# Tuning a minibinder against an OmpH family protein

The target was an OmpH family outer membrane protein from Gammaproteobacteria.

Target sequence: MVFSNGVMAEVKIGYVNFGKLMEQSKQGESVRKSLEAEFRGRDQELSVSRDAILKLEEKLKNDGSIMSEANRVKLERDILSKKRDHNRQRDEYREDINIRRNEEVASLQKKVYEVIKQYSEKNQFDLVLTQPVLYASPTVEITDQVLAELNSAN

Starting binder: SPSSFDLLLEDFQEQAQEVLARAKAARADDDDDDDDDDENEEFDALMDFIEDFMEDNDLSSDEFFSLLLLLPV

Computed backbone of the complex, before any changes:
């Protein structure tokens, strides 16, 4: 009975789709709603600004050949000025949302990692992998179980 | 079974990785004057990609923040 009574350690491996945990967890929803509330007004301003430019460009395209030269030059200058203002607002928006996204993603990733670790220790996983992998069978896939843990945590 | 939106997000993530890789490669070929701007240029490329992806797939602003969270680091 030498080795039949010995314990051969089997490695228990899990796989998580980390992106799915980030996107579908209530914590991920909270981050999305927070960023949306923070940036919704500026996003709407950019959309209005873009639409205003497109209308002026369409006017130049449709009416430019029948406008006086003075009016056409003024329209062209107005378009250029609005594009410059739009690009400035867009660049500022992108800088600000990038900073906020990086802060929120870092915090969310840490929380998701902590739940994965806690779940894995409780369920005796030795190794949990995430993308990229070439293949993970359904038997090692624990994304939905971890997601349920994330969604039940307060 | 994965939803059609789940499959779309997988496609998004694959394309976003390619966009980031191309932006990093373009930075390597450029001169080194604007080191702090390199991260802004990479993020700008990803933001342009999100806008194109949303237009190509008829997505609304509701989906924008989901895509934003899924961008590669």
């Amino acid at each position: 009975m030498v080795f039949s009574n010995g314990v051969m350690a089997e490695v228990k491996i899990g796989y998580v789709n980390f992106g799915k945990l980030m996107e579908q967890s209530k914590q991920g929803e909270s981050v999305r709603k927070s960023l949306e509330a923070e940036f919704r007004g500026r996003d709407q301003e950019l959309s209005v600004s873009r639409d205003a430019i497109l209308k002026l460009e369409e006017k130049l395209k449709n009416d430019g050949s029948i406008m006086s030269e003075a009016n056409r030059v003024k329209l062209e200058r107005d378009i250029l000025s609005k594009k410059r203002d739009h690009n400035r607002q867009r660049d500022e928006y992108r800088e600000d949302i990038n900073i906020r996204r990086n802060e929120e993603v870092a915090s969310l990733q840490k929380k998701v990692y902590e739940v994965i670790k806690q779940y894995s220790e409780k369920n005796q996983f030795d190794l949990v992998l995430t993308q990229p992998v070439l293949y993970a069978s359904p038997t090692v896939e624990i994304t939905d179980q971890v997601l349920a843990e994330l969604n039940s945590a307060n | 079974s994965p939803s059609s939106f789940d499959l779309l997000l997988e496609d998004f993530q694959e394309q976003a990785q390619e966009v980031l890789a191309r932006a990093k490669a373009a930075r390597a070929d450029d001169d080194d004057d604007d080191d702090d701007d390199d991260e802004n240029e990479e993020f700008d490329a990803l933001m342009d990609f999100i806008e194109d992806f949303m237009e190509d797939n008829d997505l609304s602003s509701d989906e924008f923040f989901s895509l934003l969270l899924l961008l590669p680091v």

Every structure and every effect on binding described here came from computation, not experiment.

## The patch around target Ile97 and Arg101

The first candidate changed binder Leu68 to Val in helix 3 and Leu71 to Asn in the tail, and in the model it bound far worse than the starting design, the initial reference. Leu68 had packed against target Ile97 and Arg101, and both leucines had made backbone hydrogen bonds to that arginine. No reliable pose emerged, but the shorter valine may have underfilled the site.

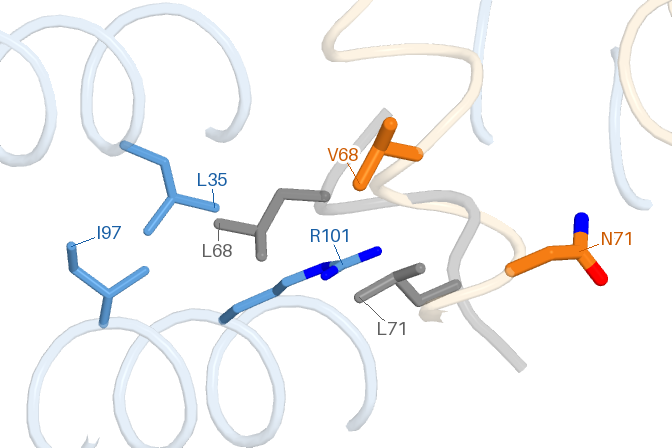
Leu68 to Val and Leu71 to Asn near target Leu35, Ile97 and Arg101, with old side chains gray, new ones orange and target residues blue. In every panel, a dashed line is a polar contact in that particular model; the text follows the consensus of the predictions, so the two can differ.

Phe43 to Lys in helix 2, with Leu71 to Ile, was predicted to be affinity-lowering. The phenylalanine had rested against target Arg94, Ile97 and Asn98, whereas lysine found no lasting partner. Binder Ile71 kept the backbone bond and added packing on target Arg101, and binder Val73 reached target Val105, so the missing ring was the likelier cost.

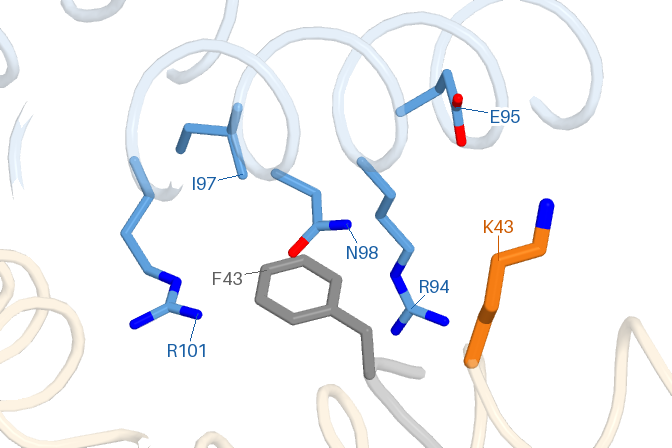
Phe43 to Lys, with target Arg94, Ile97 and Asn98.

When Asn40 to Leu in helix 2 and Leu71 to Phe were introduced, the modelled complex was far weaker. Asn40 had only grazed target Glu95, and position 71 had bonded through its backbone. With no dependable new pose, these contacts left the loss unexplained.

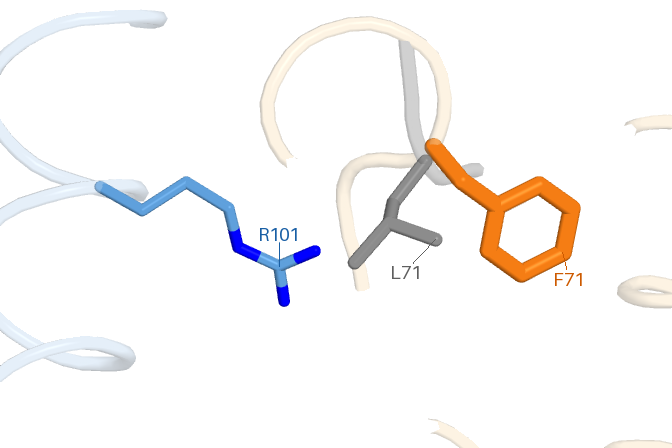
Leu71 to Phe, with target Arg101.

Introducing Asp44 to Asn, Asp48 to Gln and Leu68 to Asn sharply decreased predicted affinity. Both helix 2 aspartates had formed salt bridges with target Arg94, which neutral amides cannot do, and position 68 lost its nonpolar character. Either change could have mattered, though the binder's placement was uncertain.

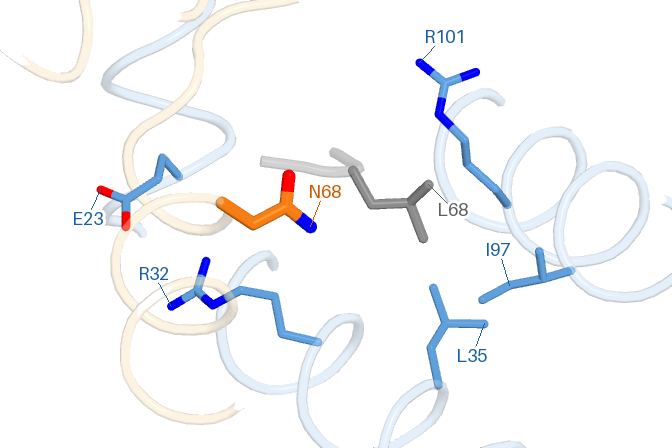
Leu68 to Asn, overlaid on the reference pose near target Ile97 and Arg101.

## Helix 3 and the surface around target Arg32

The candidate with Gln13 to Val, Phe65 to Arg and Ser66 to Arg was computed to bind much more weakly. Gln13, in helix 1, had merely brushed target Gly19. In helix 3, however, Phe65 had lain against target Arg32, Leu35 and Glu36, while Ser66 had hydrogen-bonded to target Glu23 and Arg32. No convincing pose remained, plausibly because the ring was gone and new positive charges faced Arg32.

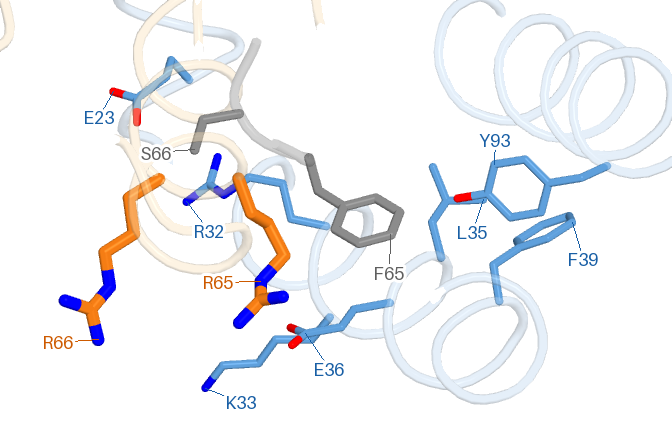
Phe65 to Arg and Ser66 to Arg, overlaid on the reference pose near target Glu23, Arg32, Leu35 and Glu36.

The binder bearing Leu69 to Asn and Leu71 to Ile was expected to stick far worse than the reference. Leu69, in helix 3, had nestled against target Val31 and Arg32, and the candidate could not be placed reliably. Since Ile71 had earlier been compatible with a defined pose, suspicion fell on the polar Asn69.

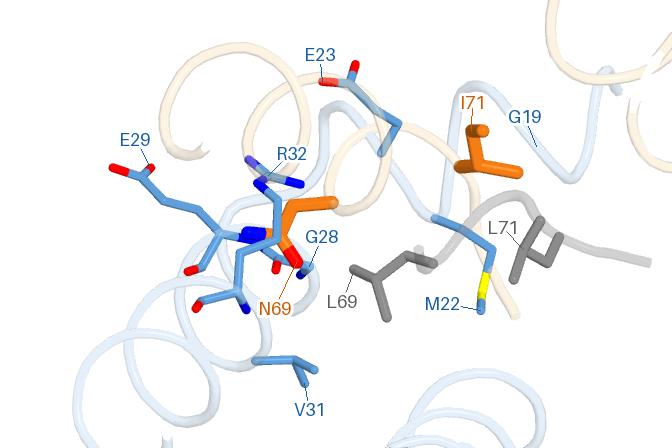
Leu69 to Asn and Leu71 to Ile, overlaid on the reference pose with target Val31 and Arg32.

In the model, Leu9 to Arg, Leu69 to Ser and Leu71 to Lys appeared to leave the binder far worse at binding. Leu9, in helix 1, had leaned on target Glu23, so arginine might have offered a salt bridge. No trustworthy pose supported that, and replacing three leucines with polar residues probably sacrificed packing.

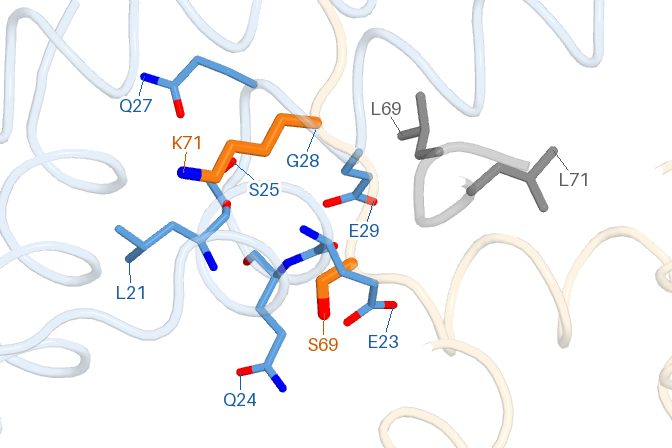
Leu69 to Ser and Leu71 to Lys, overlaid on the reference pose with target Glu23, Gln24 and Gly28.

Phe65 to Tyr, Ser66 to Thr and Val73 to Gln were together predicted to be affinity-enhancing, and this candidate became the reference. Tyrosine preserved the ring's packing against target Arg32, Leu35 and Glu36. Thr66 lost the serine's hydrogen bonds, and the terminal Gln73 only skimmed the target. Binder Leu70 also stopped packing on target Glu23, while binder Asp6 came near that like charge. The contacts did not explain the gain.

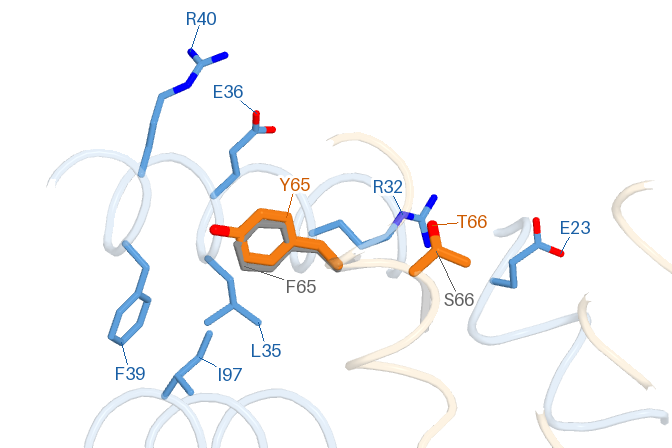
Phe65 to Tyr and Ser66 to Thr, with target Glu23, Arg32, Leu35 and Glu36.

## The face of helices 2 and 3, and the tail

With Asp6 to His, Phe43 to Gln and Leu68 to Tyr, the computed complex was far weaker than the new reference. His6, in helix 1, replaced the like-charge pairing with a hydrogen bond to target Glu23, and Tyr68 bonded to the backbone of target Ile97 and Asn98. Yet Gln43 packed only on Asn98, and binder Phe64 lost its contact with Ile97. The new hydrogen bonds apparently could not make up for lost aromatic packing.

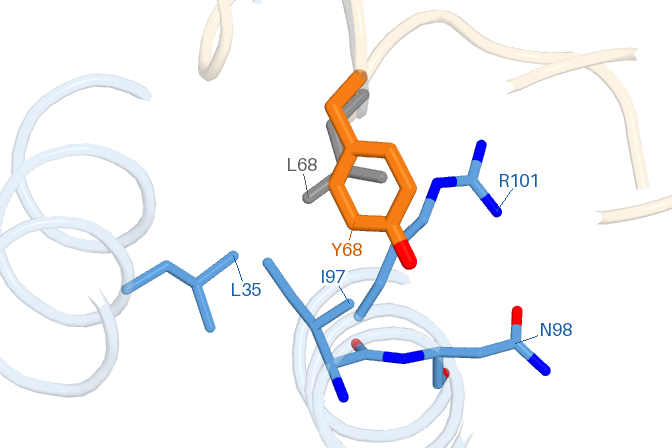
Leu68 to Tyr, with target Ile97, Asn98 and Arg101.

Introducing Met47 to Glu and Thr66 to Asp greatly decreased the expected affinity. Met47, in helix 2, had lain against target Arg94, while Thr66 had lightly touched target Glu23 and Arg32. Placing acids near arginines yielded no credible pose, perhaps through lost methionine packing or repulsion from Glu23.

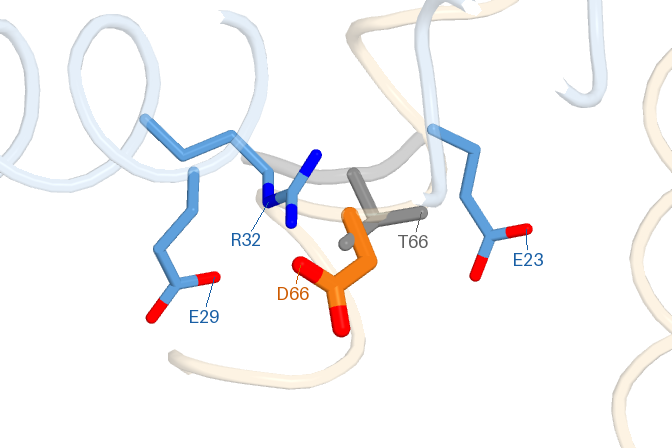
Thr66 to Asp, overlaid on the reference pose near target Glu23, Glu29 and Arg32.

The candidate combining Met47 to Leu, Phe64 to Tyr and Gln73 to Leu was predicted to bind more weakly. Leu47 still packed against target Arg94, but binder Phe43 no longer did, and Leu73 stayed peripheral. In helix 3, Tyr64 traded packing on target Ile97 for a hydrogen bond to target Tyr93. Again, lost ring contacts may have outweighed polar gains.

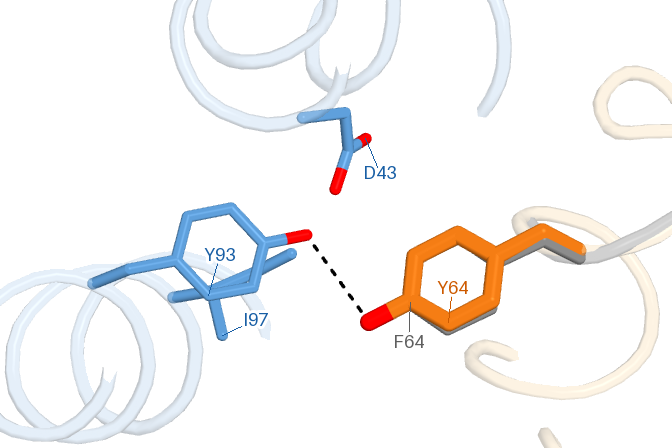
Phe64 to Tyr, with target Asp43, Tyr93 and Ile97.

The binder bearing Glu51 to Leu and Tyr65 to Ser stuck far worse than the reference in the model. These mutations removed a helix 2 salt bridge to target Arg94 and the ring lying on target Arg32, Leu35 and Glu36. The new pose was unresolved, and the two effects could not be separated.

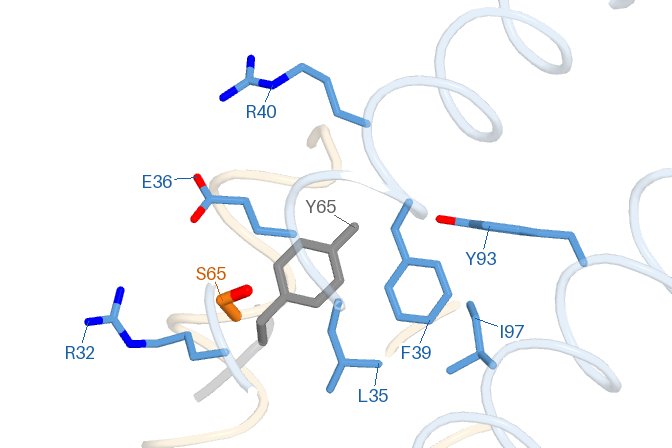
Tyr65 to Ser, with target Arg32, Leu35 and Glu36.

As modelled, Leu71 to Glu and Gln73 to Met left the binder much worse at binding. Beyond the backbone bond from Leu71 to target Arg101, these tail residues had made only glancing contacts. No reliable pose was found, and the cause remained unclear.

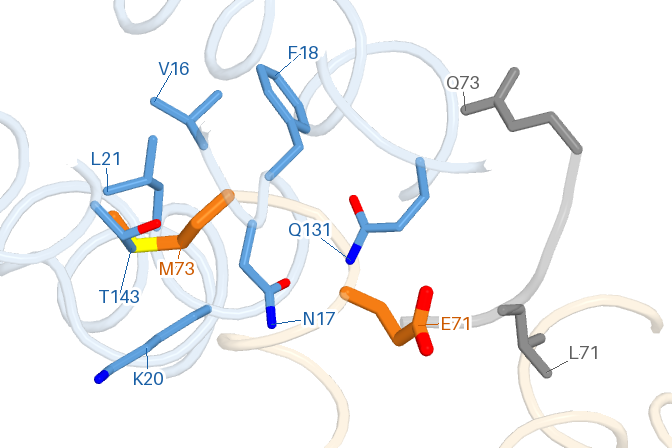
Leu71 to Glu and Gln73 to Met, overlaid on the reference pose with target Asn17, Phe18 and Lys20.

Asn40 to Gln with Leu69 to Ile was computed to be affinity-enhancing, and both mutations joined the reference. The longer Gln40 packed against target Glu95 and hydrogen-bonded to target Asn98, which also gained a bond from binder Glu39. In the preceding reference, Leu69 had touched target Met22, Arg32 and Leu108; isoleucine instead met Arg32 and Val105. Binder Asp44 lost its salt bridge to target Arg94. Longer reach at 40 or a better nonpolar fit at 69 may have helped, but neither was tested alone.

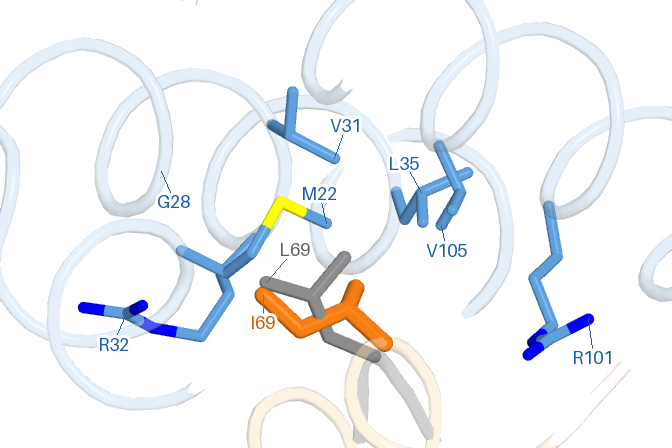
Leu69 to Ile, with target Met22, Arg32 and Val105.

## Helix 1 and the edge around target Glu23

When Phe5 to Arg and Glu10 to Asp were introduced into helix 1, the predicted complex was about as tight as before, and the reference stood. Both positions had made little contact. Arg5 now formed a salt bridge with target Glu23, and Asp10 hydrogen-bonded to target Asn17 and Gln131, though binder Gln40 lost its bond to target Asn98. Competition from water may have limited the value of the new polar contacts.

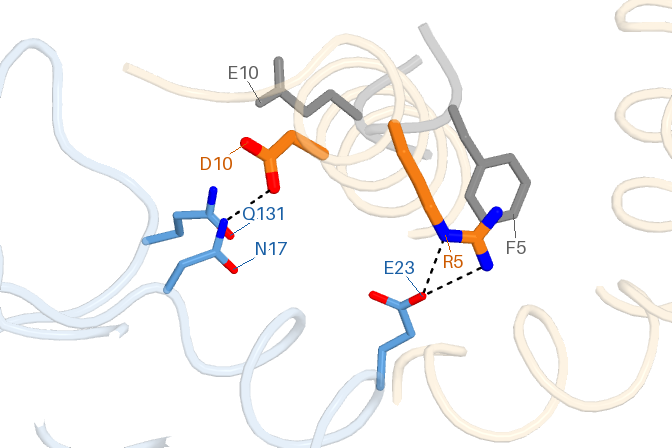
Phe5 to Arg and Glu10 to Asp, with target Asn17, Glu23 and Gln131.

Introducing Asp6 to Glu and Met47 to Leu left predicted affinity essentially unchanged, and neither was kept. Where Asp6 had sat near the like-charged target Glu23, Glu6 made a salt bridge with target Lys20 and a hydrogen bond to target Gln24. Leu47 retained packing on target Arg94, while binder Phe43 again lost it. These effects may have cancelled, or each may have been small.

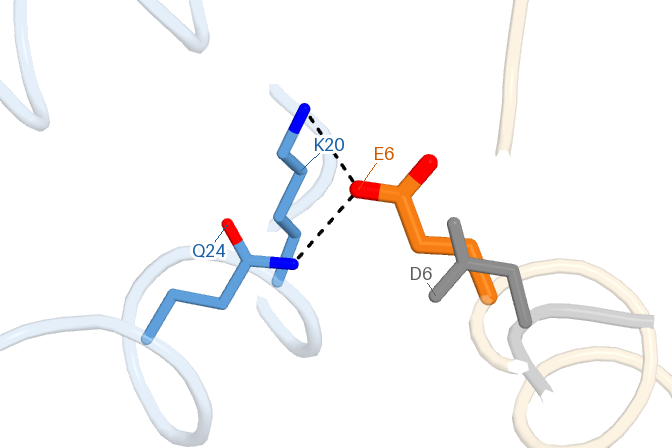
Asp6 to Glu, with target Lys20 and Gln24.

## The interface as a whole

The best design carried Asn40 to Gln, Phe65 to Tyr, Ser66 to Thr, Leu69 to Ile and Val73 to Gln. It was predicted to bind far better than the start, with a confidently modelled interface.

Final binder: SPSSFDLLLEDFQEQAQEVLARAKAARADDDDDDDDDDEQEEFDALMDFIEDFMEDNDLSSDEFYTLLILLPQ

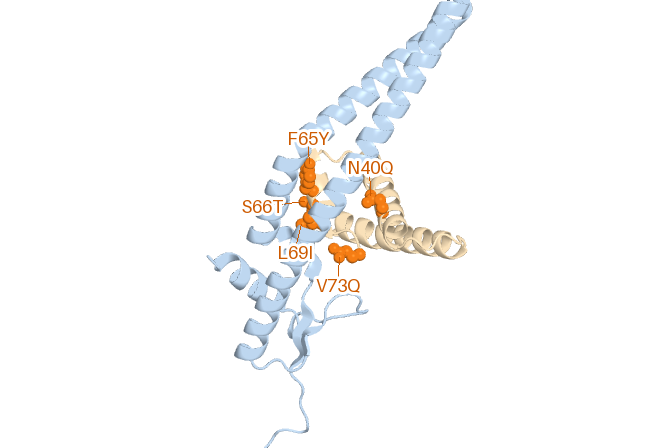
The final complex, with the target pale blue, the binder pale orange and side chains that differ from the start as orange spheres.

Because mutations always came in groups, preferences at single positions remained inferences. The predictions favored a nonpolar and aromatic binder face: Phe43, Phe64 and Leu68 around target Ile97, a ring at 65 over target Arg32, Leu35 and Glu36, and an aliphatic residue such as isoleucine at 69. Around target Arg94, they favored methionine or perhaps leucine at binder position 47, with acids at 48 and 51. Nearby, binder Glu39 and Gln40 supplied hydrogen bonds to target Asn98.

The predictions disfavored combinations that put small polar or charged residues at the packing positions, and every candidate that replaced Leu71 fared worse. Extra polar contacts from helix 1 brought no clear gain, and designs that kept their ring packing were favored over those that traded it for hydrogen bonds.